The target is a class F sortase from Pseudonocardiaceae, or possibly one domain of it.

Target sequence: MTASSAPTTVTTPPPGQRPGTIRLAAGGSARLVRREITPDGTLPIPESLDEAAWWGVGLGAPNGAAVLSGHVNWRGRTGPFDELWRAERGQPVTISDAAGLRWTYRVTEILTLHKDELPRHAERLFNARGPHRVVLVTCGGDFVGGTDGYRDNRIVVAEPVSPQAHLN

Starting nanobody, numbered sequentially along the chain: DVQLVESGGGLVQPGGSLRLSCAASGDTGIYLSMGWYRQAPGKQRELVATIFGLGIIYYADSVKGRFTISRDNAKNTVYLQMNSLRPEDTAVYYCNAEIVDRSLVGYEYWGQGTLVTVSS

In silico complex, binder last:
């Protein structure tokens, strides 16, 4: 039963909030840095292990994906998104926005996609119009998965917990 | 407000080539994707090719190997080079962009469409 109910709803869509820091269930954390599309159409690789890139909509936006990409490893060290390979449905994803408010999402979908298959899923995963969600993507140049022979992306989709999760 | 302006459509013989352009103008938001859809008479609009901000490029199976999408991010312009055209490629081609504005909210924009006719 929704208590939807602000009795006078403004028709302007609520703004999204700028992400600040992500914390994952097994302790991976990173500072979120906005990355824009480069002139050649690629997203820059995060510059350090304590950073992850963010692009897309803001936290709590009415629609669309907030996309976060982070390292599994970097120059031989474990990165904050390494744990995505062991993620399970229902796990929390907590992101503090730039104003310090906490936003909680919960994992609803987990995919492992060969890089050659990712384009077939990109519209569904990353669009700005579908239900609001956070999409976590592994990035980086090193061989992930070890035994696969090819580079795969591990992708974790998380959806907002109830509206009360927006209030800390 | 963002406007998408398409050009480059026309009549061409089978086996010929056309290059479509779509220039985006207006607000200075961040472009998440730009791409091309097409709609043939009596059919649903279908995605032809899209380039996403992560550098991911998608092509529909029916055009892969014949069409090439490219993007000039500095000019917010996307191009579709269409080679080896077939009568089945006849459609109105629409430019599409997804943009995040200053409020970090996503919006979708469409161009007016440009007709491509492939006919002997």
């Amino acid at each position: 039963m929704t208590a939807s109910s602000a009795p006078t709803t403004v028709t302007t869509p609520p703004p999204g909030q700028r992400p600040g820091t992500i914390r994952l269930a097994a302790g991976g954390s990173a500072r979120l840095v906005r990355r824009e599309i480069t002139p050649d159409g690629t997203l820059p690789i995060p510059e350090s292990l304590d950073e992850a890139a963010w692009w897309g909509v803001g936290l709590g936006a009415p629609n669309g994906a907030a996309v976060l990409s982070g390292h599994v490893n970097w120059r031989g060290r474990t990165g904050p998104f390494d744990e995505l390979w062991r993620a399970e449905r229902g796990q929390p994803v907590t992101i503090s926005d730039a104003a310090g408010l906490r936003w909680t999402y919960r994992v609803t979908e987990i995919l492992t996609l060969h890089k050659d298959e990712l384009p077939r899923h990109a519209e569904r995963l990353f669009n700005a119009r579908g239900p609001h969600r956070v999409v976590l993507v592994t990035c980086g140049g090193d061989f992930v998965g070890g035994t696969d022979g090819y580079r795969d992306n591990r992708i974790v989709v998380a959806e907002p917990v109830s509206p009360q999760a927006h209030l800390n | 407000d963002v406007q998408l302006v398409e050009s480059g459509g026309g009549l061409v013989q089978p086996g010929g080539s056309l290059r479509l352009s779509c220039a985006a103008s207006g607000d200075t938001g961040i472009y998440l994707s730009m791409g091309w859809y097409r709609q043939a008479p009596g059919k649903q609009r279908e995605l032809v090719a899209t380039i996403f901000g992560l550098g991911i490029i998608y092509y529909a199976d029916s055009v892969k190997g014949r069409f090439t999408i490219s993007r000039d991010n500095a000019k917010n312009t996307v191009y579709l080079q269409m080679n080896s055209l077939r009568p089945e490629d006849t459609a109105v081609y629409y430019c599409n962009a997804e943009i995040v504005d200053r409020s970090l909210v996503g919006y979708e924009y469409w161009g007016q469409g440009t007709l491509v006719t492939v006919s002997s």

All structures and binding effects described here are predicted by computation, and none has been measured.

Judged against the starting design, the mutant combining Ser33Phe, Phe52Val and Glu98Gln is predicted to bind better. In CDR1, Ser33 has no stable contact, whereas Phe33 lies against the target's helical Ala122, Glu123 and Phe126 and the adjoining Asn127. In CDR2, Phe52 gives up Ala122 and Glu123, and the smaller valine meets the target's Ile37 and Trp55. In CDR3, Glu98 sits near the like-charged Glu123, while neutral Gln98 hydrogen-bonds to it and keeps the bond to the target's Ala128 backbone. Added packing and relief of repulsion are both plausible causes, though neither is isolated. All three mutations are carried forward.

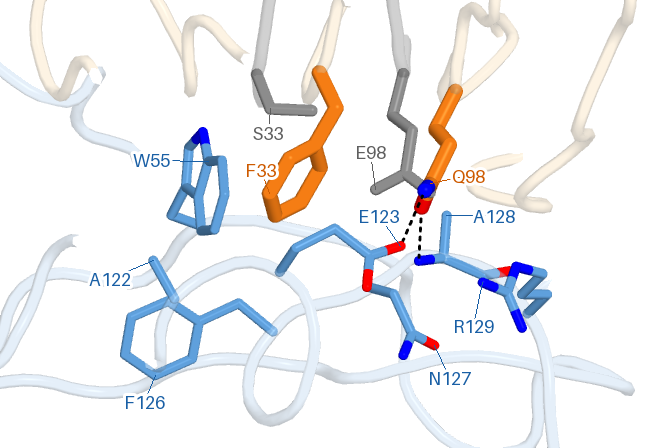
Glu98Gln and Ser33Phe, with old side chains in gray, new ones in orange and target residues, including Glu123, Phe126 and Asn127, in blue. Each close-up shows one of several predicted models, with close polar atoms joined by dashes; some don't hold up in repeat predictions, and the text doesn't count them.

Binding under Ile56Phe and Arg102Lys is predicted to improve. In CDR2, Ile56 touches the target's Pro119 and Ala122; the larger phenylalanine keeps Pro119 and trades Ala122 for the loop residues Gly41 and Thr42. The binder's Leu54 gains contact with target Glu36 and a backbone hydrogen bond to Ile37, and framework Tyr37 bonds to target Glu123. Neither residue at CDR3 position 102 holds a contact, so the ring bridging helix and loop is the likelier, though unproven, cause. This becomes the best design so far.

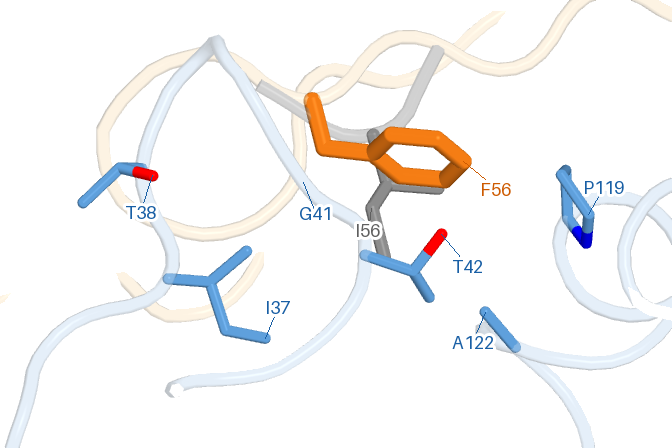
Ile56Phe, with target residues including Gly41, Thr42, Pro119 and Ala122.

The Tyr58Asp and Ser103Gly mutant is expected to bind worse and is set aside. In CDR2, Tyr58 rests on the target's Pro119 and Arg120, but aspartate keeps only Arg120, forming no salt bridge despite its charge. In CDR3, Gly103 retains the backbone bond to target Gly16 but loses Pro15. The recently gained hydrogen bonds of the binder's Tyr37 and Leu54 also disappear. Both mutations remove packing surface, and either could be responsible.

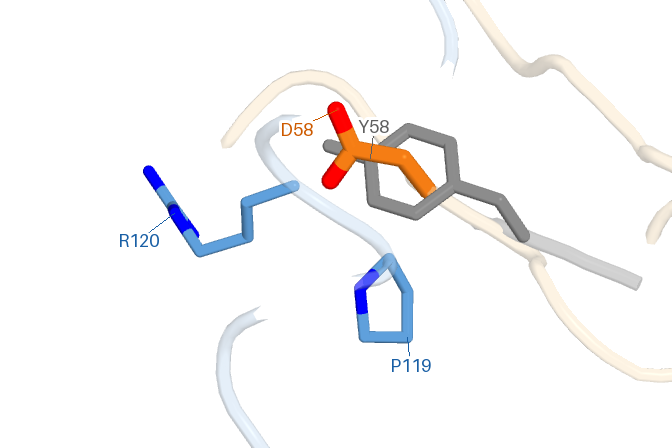
Tyr58Asp, with the target's Pro119 and Arg120.

Compared with the best design so far, Val52Leu confers essentially no change in predicted binding. The longer side chain exchanges the target's Trp55 for Ile37 and Phe126, while the binder's Leu54 loses its backbone bond. This nonpolar site seems to accommodate either aliphatic residue, with gains offsetting losses. Valine is retained.

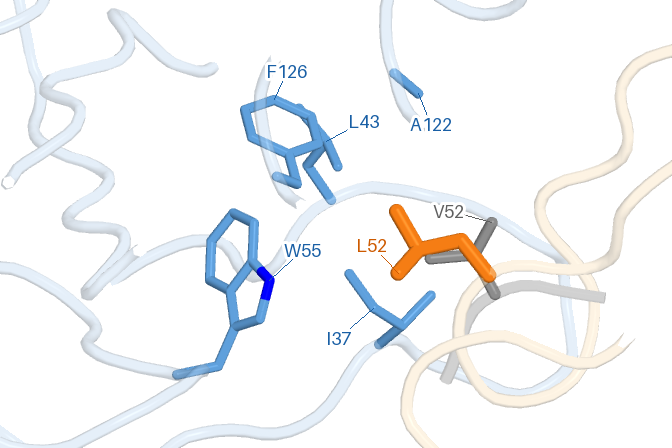
Val52Leu, with target residues including Ile37, Trp55 and Phe126.

Predicted binding under Val100Asp is severely impaired. In CDR3, Val100 lies against the target's Val57, whereas aspartate leaves it and forms a salt bridge with the target's Arg34. The ion pair apparently fails to repay the lost hydrophobic contact and the cost of stripping water from a carboxylate. The mutation is discarded.

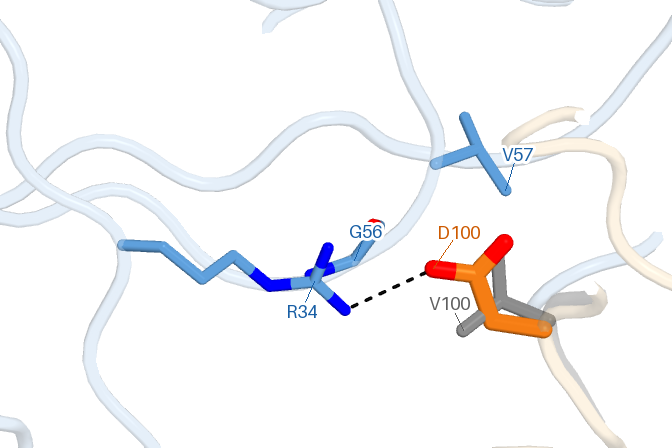
Val100Asp, with the target's Arg34, Gly56 and Val57.

The mutant with Tyr58Asn, Ser103Asn and Tyr107Leu is predicted to bind worse and is not kept. Asn58 still reaches the target's Pro119 and Arg120, and Asn103 preserves the contacts with Pro15 and Gly16. In CDR3, Tyr107 only grazes the target, and leucine makes no lasting contact. These changes explain little, although the binder's Leu54 again loses its backbone bond, and a small amide may cover the helix less well than a tyrosine ring.

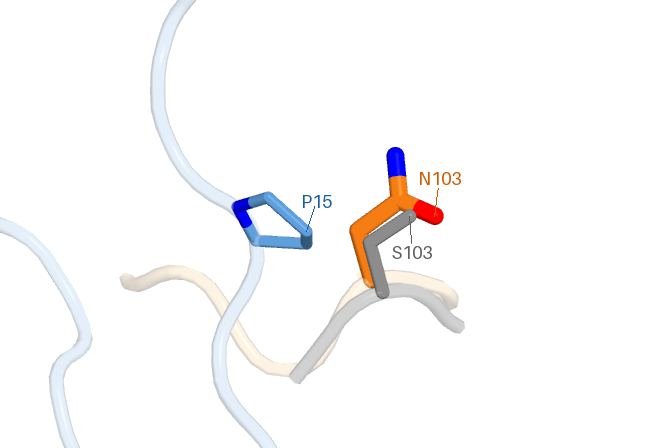
Ser103Asn, with the target's Pro15.

Relative to the best design so far, Leu32Trp, Leu104Thr and Glu108Tyr together confer greatly diminished predicted binding. In CDR1, Trp32 adds the target's Ile37 and Phe126 to leucine's Trp55 and Gly56, but the binder's Val52 and Leu54 lose contacts, suggesting crowding. In CDR3, Thr104 hydrogen-bonds to the backbone of target Gly16 and Gly58 while giving up Gln17 and Arg18. Tyr108 stays against the target's Arg129 without glutamate's salt bridge. The loss cannot be assigned to one mutation, and none is kept.

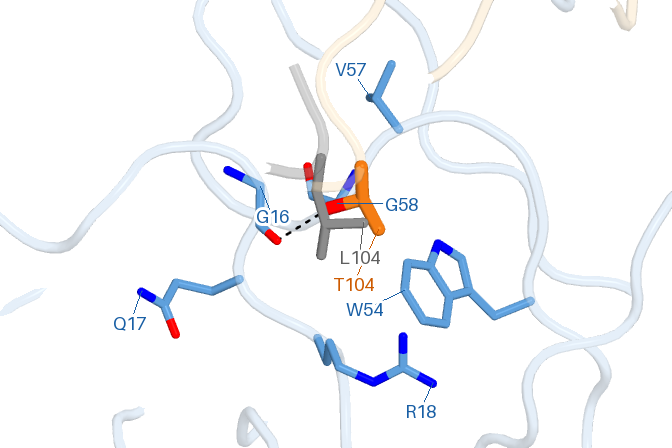
Leu104Thr, with target residues including Gly16, Gln17, Arg18 and Gly58.

Binding under Val52Lys, Phe56Trp and Glu108Tyr is predicted to be far weaker, and all three are dropped. No reliable complex emerges, so only the former contacts offer clues. Lysine would bring a charge to the nonpolar site beside the target's Trp55, tryptophan might overfill the space between Thr42 and Pro119, and tyrosine cannot form the salt bridge to Arg129.

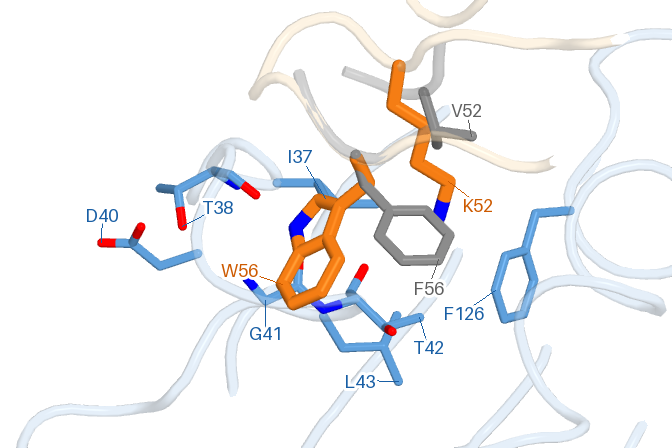
Phe56Trp and Val52Lys laid onto the earlier design's pose, with target residues including Ile37, Thr42 and Phe126.

The Ile30Leu, Gly55Leu and Tyr107Gln mutant is modelled as binding worse and is set aside. Each original residue only brushes the target. Leu30 in CDR1 now meets the target's Glu36 and Leu55 in CDR2 meets Asp40, while Gln107 finds no stable partner. Placing hydrocarbon against acidic residues probably offers little, and the binder's Tyr37 and Leu54 lose their hydrogen bonds.

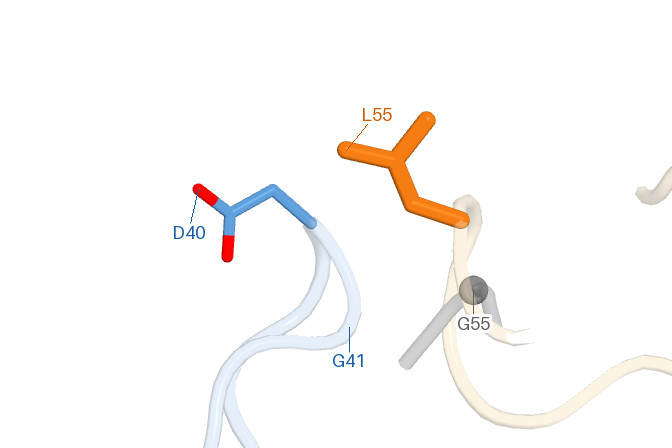
Gly55Leu, with the old binder laid onto the new pose and the target's Asp40 and Gly41.

Judged against the best design so far, Met34Arg confers improved predicted binding. Neither methionine nor arginine at this CDR1 position makes a stable contact with the target. The binder's Tyr37 does gain a hydrogen bond to target Arg129, so the effect may be indirect, but the contacts do not establish how it arises. The mutation is carried forward.

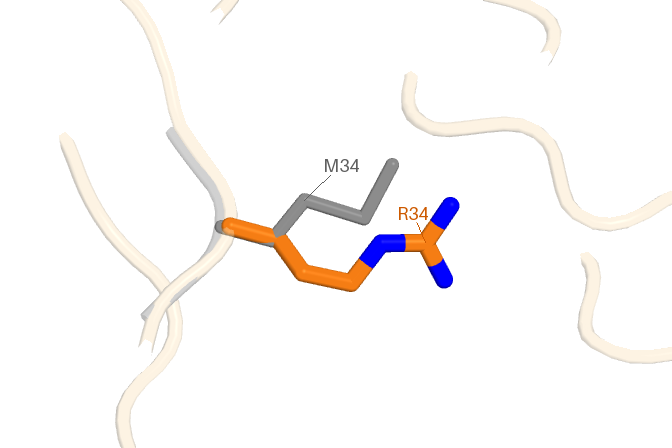
Met34Arg, with no target residue close enough to be drawn.

Predicted binding under Phe56Asp is greatly impaired. Phe56 at this stage spans the target's Pro39, Gly41, Thr42 and Pro119, and aspartate holds none of them. A short, charged side chain presumably cannot replace a ring against these uncharged surfaces, and may be repelled by the target's nearby Asp40. Phenylalanine stays.

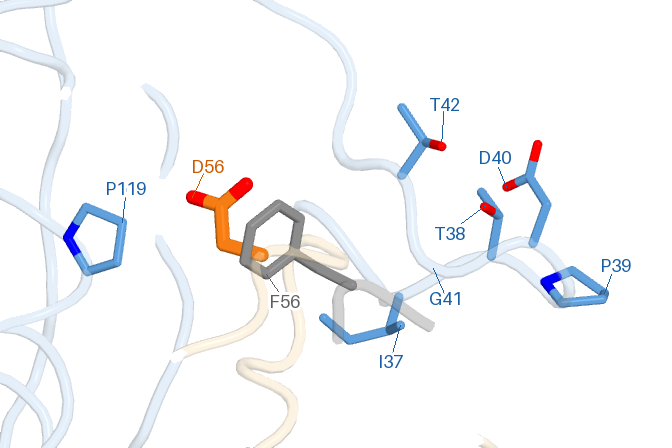
Phe56Asp, with target residues including Pro39, Asp40, Gly41, Thr42 and Pro119.

The Gly55Asp, Asn96Tyr and Gln98Ile mutant is expected to bind far worse and is discarded. Its placement on the target is uncertain, leaving the cause open. Isoleucine cannot reproduce the side-chain hydrogen bond from Gln98 to target Glu123. Gly55 and, in CDR3, Asn96 make only marginal contacts, but aspartate would add charge near the target's acidic loop around Pro39, and tyrosine would add bulk beside Arg129.

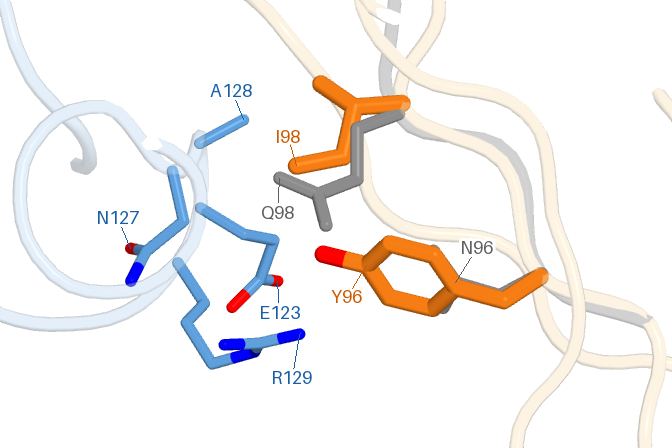
Gln98Ile and Asn96Tyr laid onto the earlier design's pose, with the target's Glu123, Asn127, Ala128 and Arg129.

Compared with the best design so far, Gly53Leu confers sharply diminished predicted binding. In CDR2, Gly53 just reaches the target's Ile37 and Trp55, and with leucine no dependable pose is found. There may be no room for the side chain, or the loop may need a backbone conformation that favors glycine, which is retained.

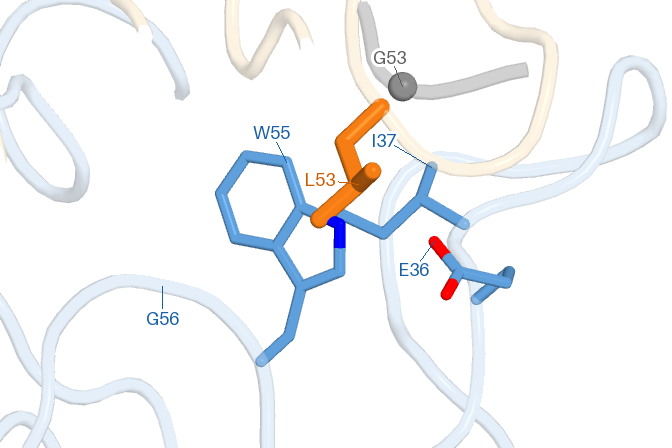
Gly53Leu laid onto the earlier design's pose, with the target's Glu36, Ile37, Trp55 and Gly56.

Binding under Gly106Asp is predicted to be severely impaired. In CDR3, Gly106 lies lightly against the target's Val57, Asn63 and Ala128, and the mutant yields no convincing complex. Aspartate may crowd this gap or disturb the shape of the binder's loop, and it is not adopted.

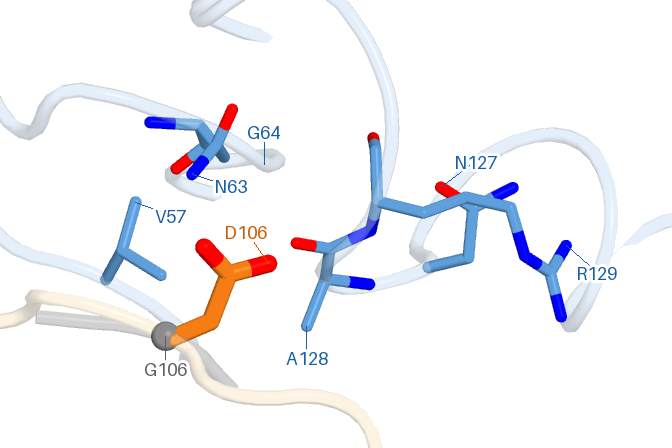
Gly106Asp laid onto the earlier design's pose, with target residues including Val57, Asn63 and Ala128.

The Ile99Thr and Leu104Ala mutant is predicted to bind about equally well and is not carried forward. Either residue at CDR3 position 99 merely skims the target's Ala128. Ala104 loses side-chain contact with target Gln17, Arg18 and Gly58, yet keeps Gly16, Trp54 and the backbone hydrogen bond to Gly58. Leucine's full reach therefore seems dispensable, which suggests that the earlier Leu104Thr mutant may have suffered from its other mutations.

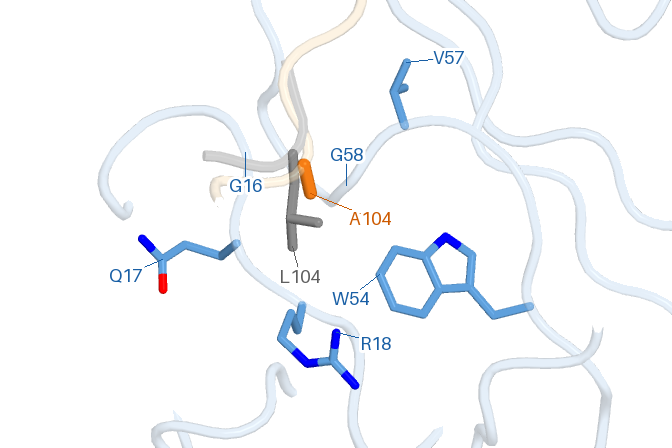
Leu104Ala, with target residues including Gly16, Gln17, Arg18, Trp54 and Gly58.

Set against the best design so far, Leu54Lys with Val105Met confers diminished predicted binding. Lys54 keeps the contact with target Glu36 and the backbone bond to Ile37, but gains no salt bridge. In CDR3, Met105 adds the target's Ala61 to Pro15 and Pro62, while the binder's Leu104 loses Gln17. Such small differences do not clearly explain the outcome, and neither mutation is kept.

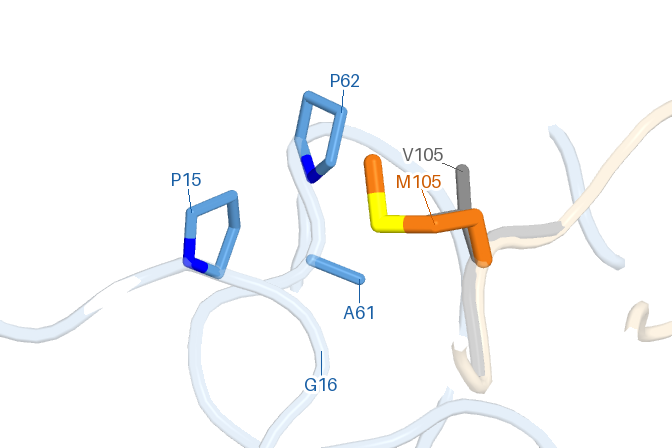
Val105Met, with the target's Pro15, Gly16, Ala61 and Pro62.

Predicted binding under Leu32Asn, Ser103Thr and Gly106Pro is greatly impaired. Polar Asn32 abandons the target's Trp55 and Gly56, and the neighboring Phe33 loses Trp55 and Ala122. Thr103, like serine at this stage, only grazes target Pro15 and Gly16. Pro106 presses more closely on the target's Val57, Asn63 and Ala128, but restricts the backbone. Lost hydrophobic packing and an altered CDR3 could each contribute, and the mutant is discarded.

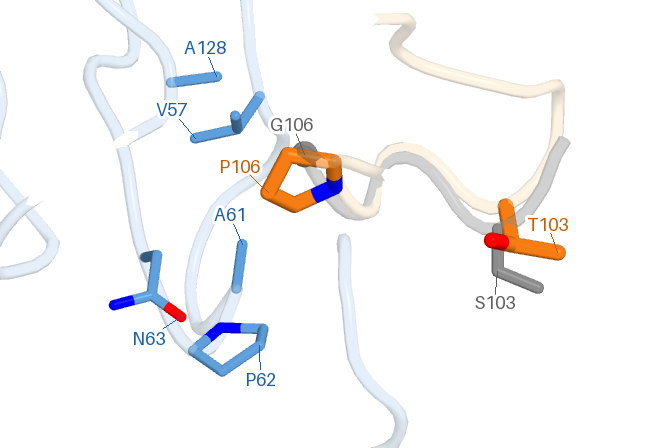
Gly106Pro and Ser103Thr, with target residues including Val57, Asn63 and Ala128.

The Phe33Leu and Tyr58Arg mutant is expected to bind far worse and is not kept. Phe33 touches the target's Trp55, Ala122, Glu123 and Phe126, of which leucine keeps only Glu123. Arg58 loses target Pro119 and remains against Arg120, bringing positive charges together. The result suggests that aromatic coverage of this helix matters, although the two losses cannot be separated.

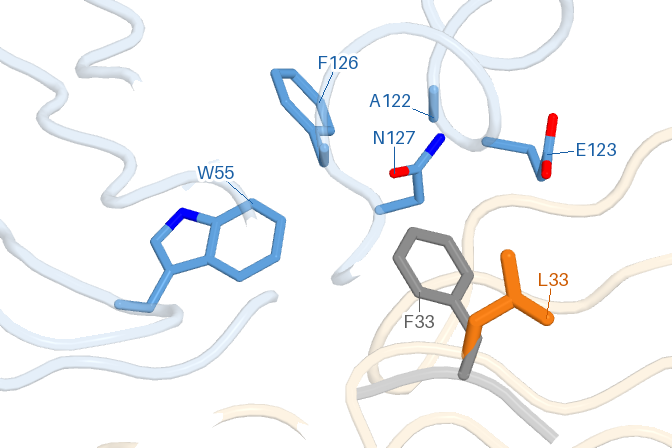
Phe33Leu, with the target's Trp55, Ala122, Glu123, Phe126 and Asn127.

The best design overall carries Ser33Phe, Met34Arg, Phe52Val, Ile56Phe, Glu98Gln and Arg102Lys. It is predicted to bind far better than the starting nanobody, with a confidently modelled interface.

Final sequence: DVQLVESGGGLVQPGGSLRLSCAASGDTGIYLFRGWYRQAPGKQRELVATIVGLGFIYYADSVKGRFTISRDNAKNTVYLQMNSLRPEDTAVYYCNAQIVDKSLVGYEYWGQGTLVTVSS

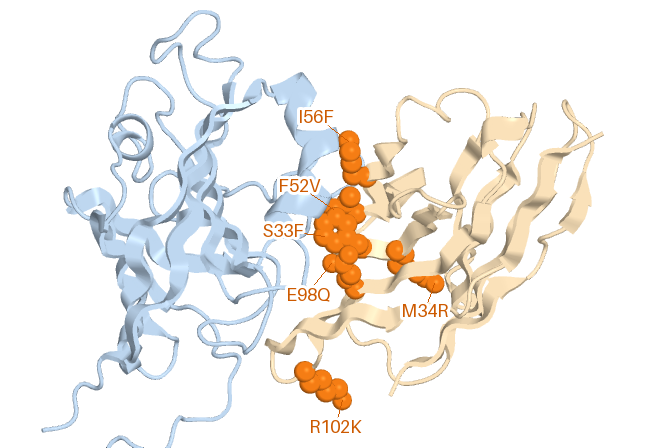
The whole final complex, with the target pale blue, the binder pale orange and the side chains that differ from the start as orange spheres.

For this target, the predictions favor aromatic side chains along the helix from Pro119 to Phe126: the binder's Phe33 reaching across to target Trp55, Phe56 bridging to the Pro39–Thr42 loop, and Tyr58 over Pro119 and Arg120. Moderately sized aliphatic residues suit the adjoining surfaces, with leucine at binder position 32, valine or leucine at 52 and valine at 100. The target's Glu123 is well served by neutral hydrogen-bonding partners, the binder's Gln98 and Tyr37, while its Arg120 and Arg129 pair with the binder's Asp61 and Glu108. Backbone hydrogen bonds from binder positions 54 and 104 secure the loops, and alanine appears sufficient at 104. Arginine at binder position 34 is favored without any stable contact of its own.

The predictions disfavor charge in place of hydrophobic packing, most clearly aspartate at binder positions 56 and 100, even where a salt bridge results. They also favor keeping Gly53 and Gly106, whose faint contacts do not imply spare room. Evidence against bulk at 32, lysine at 52, and replacing Phe33, Tyr58, Gln98 or Glu108 comes only from combined mutations and is less certain.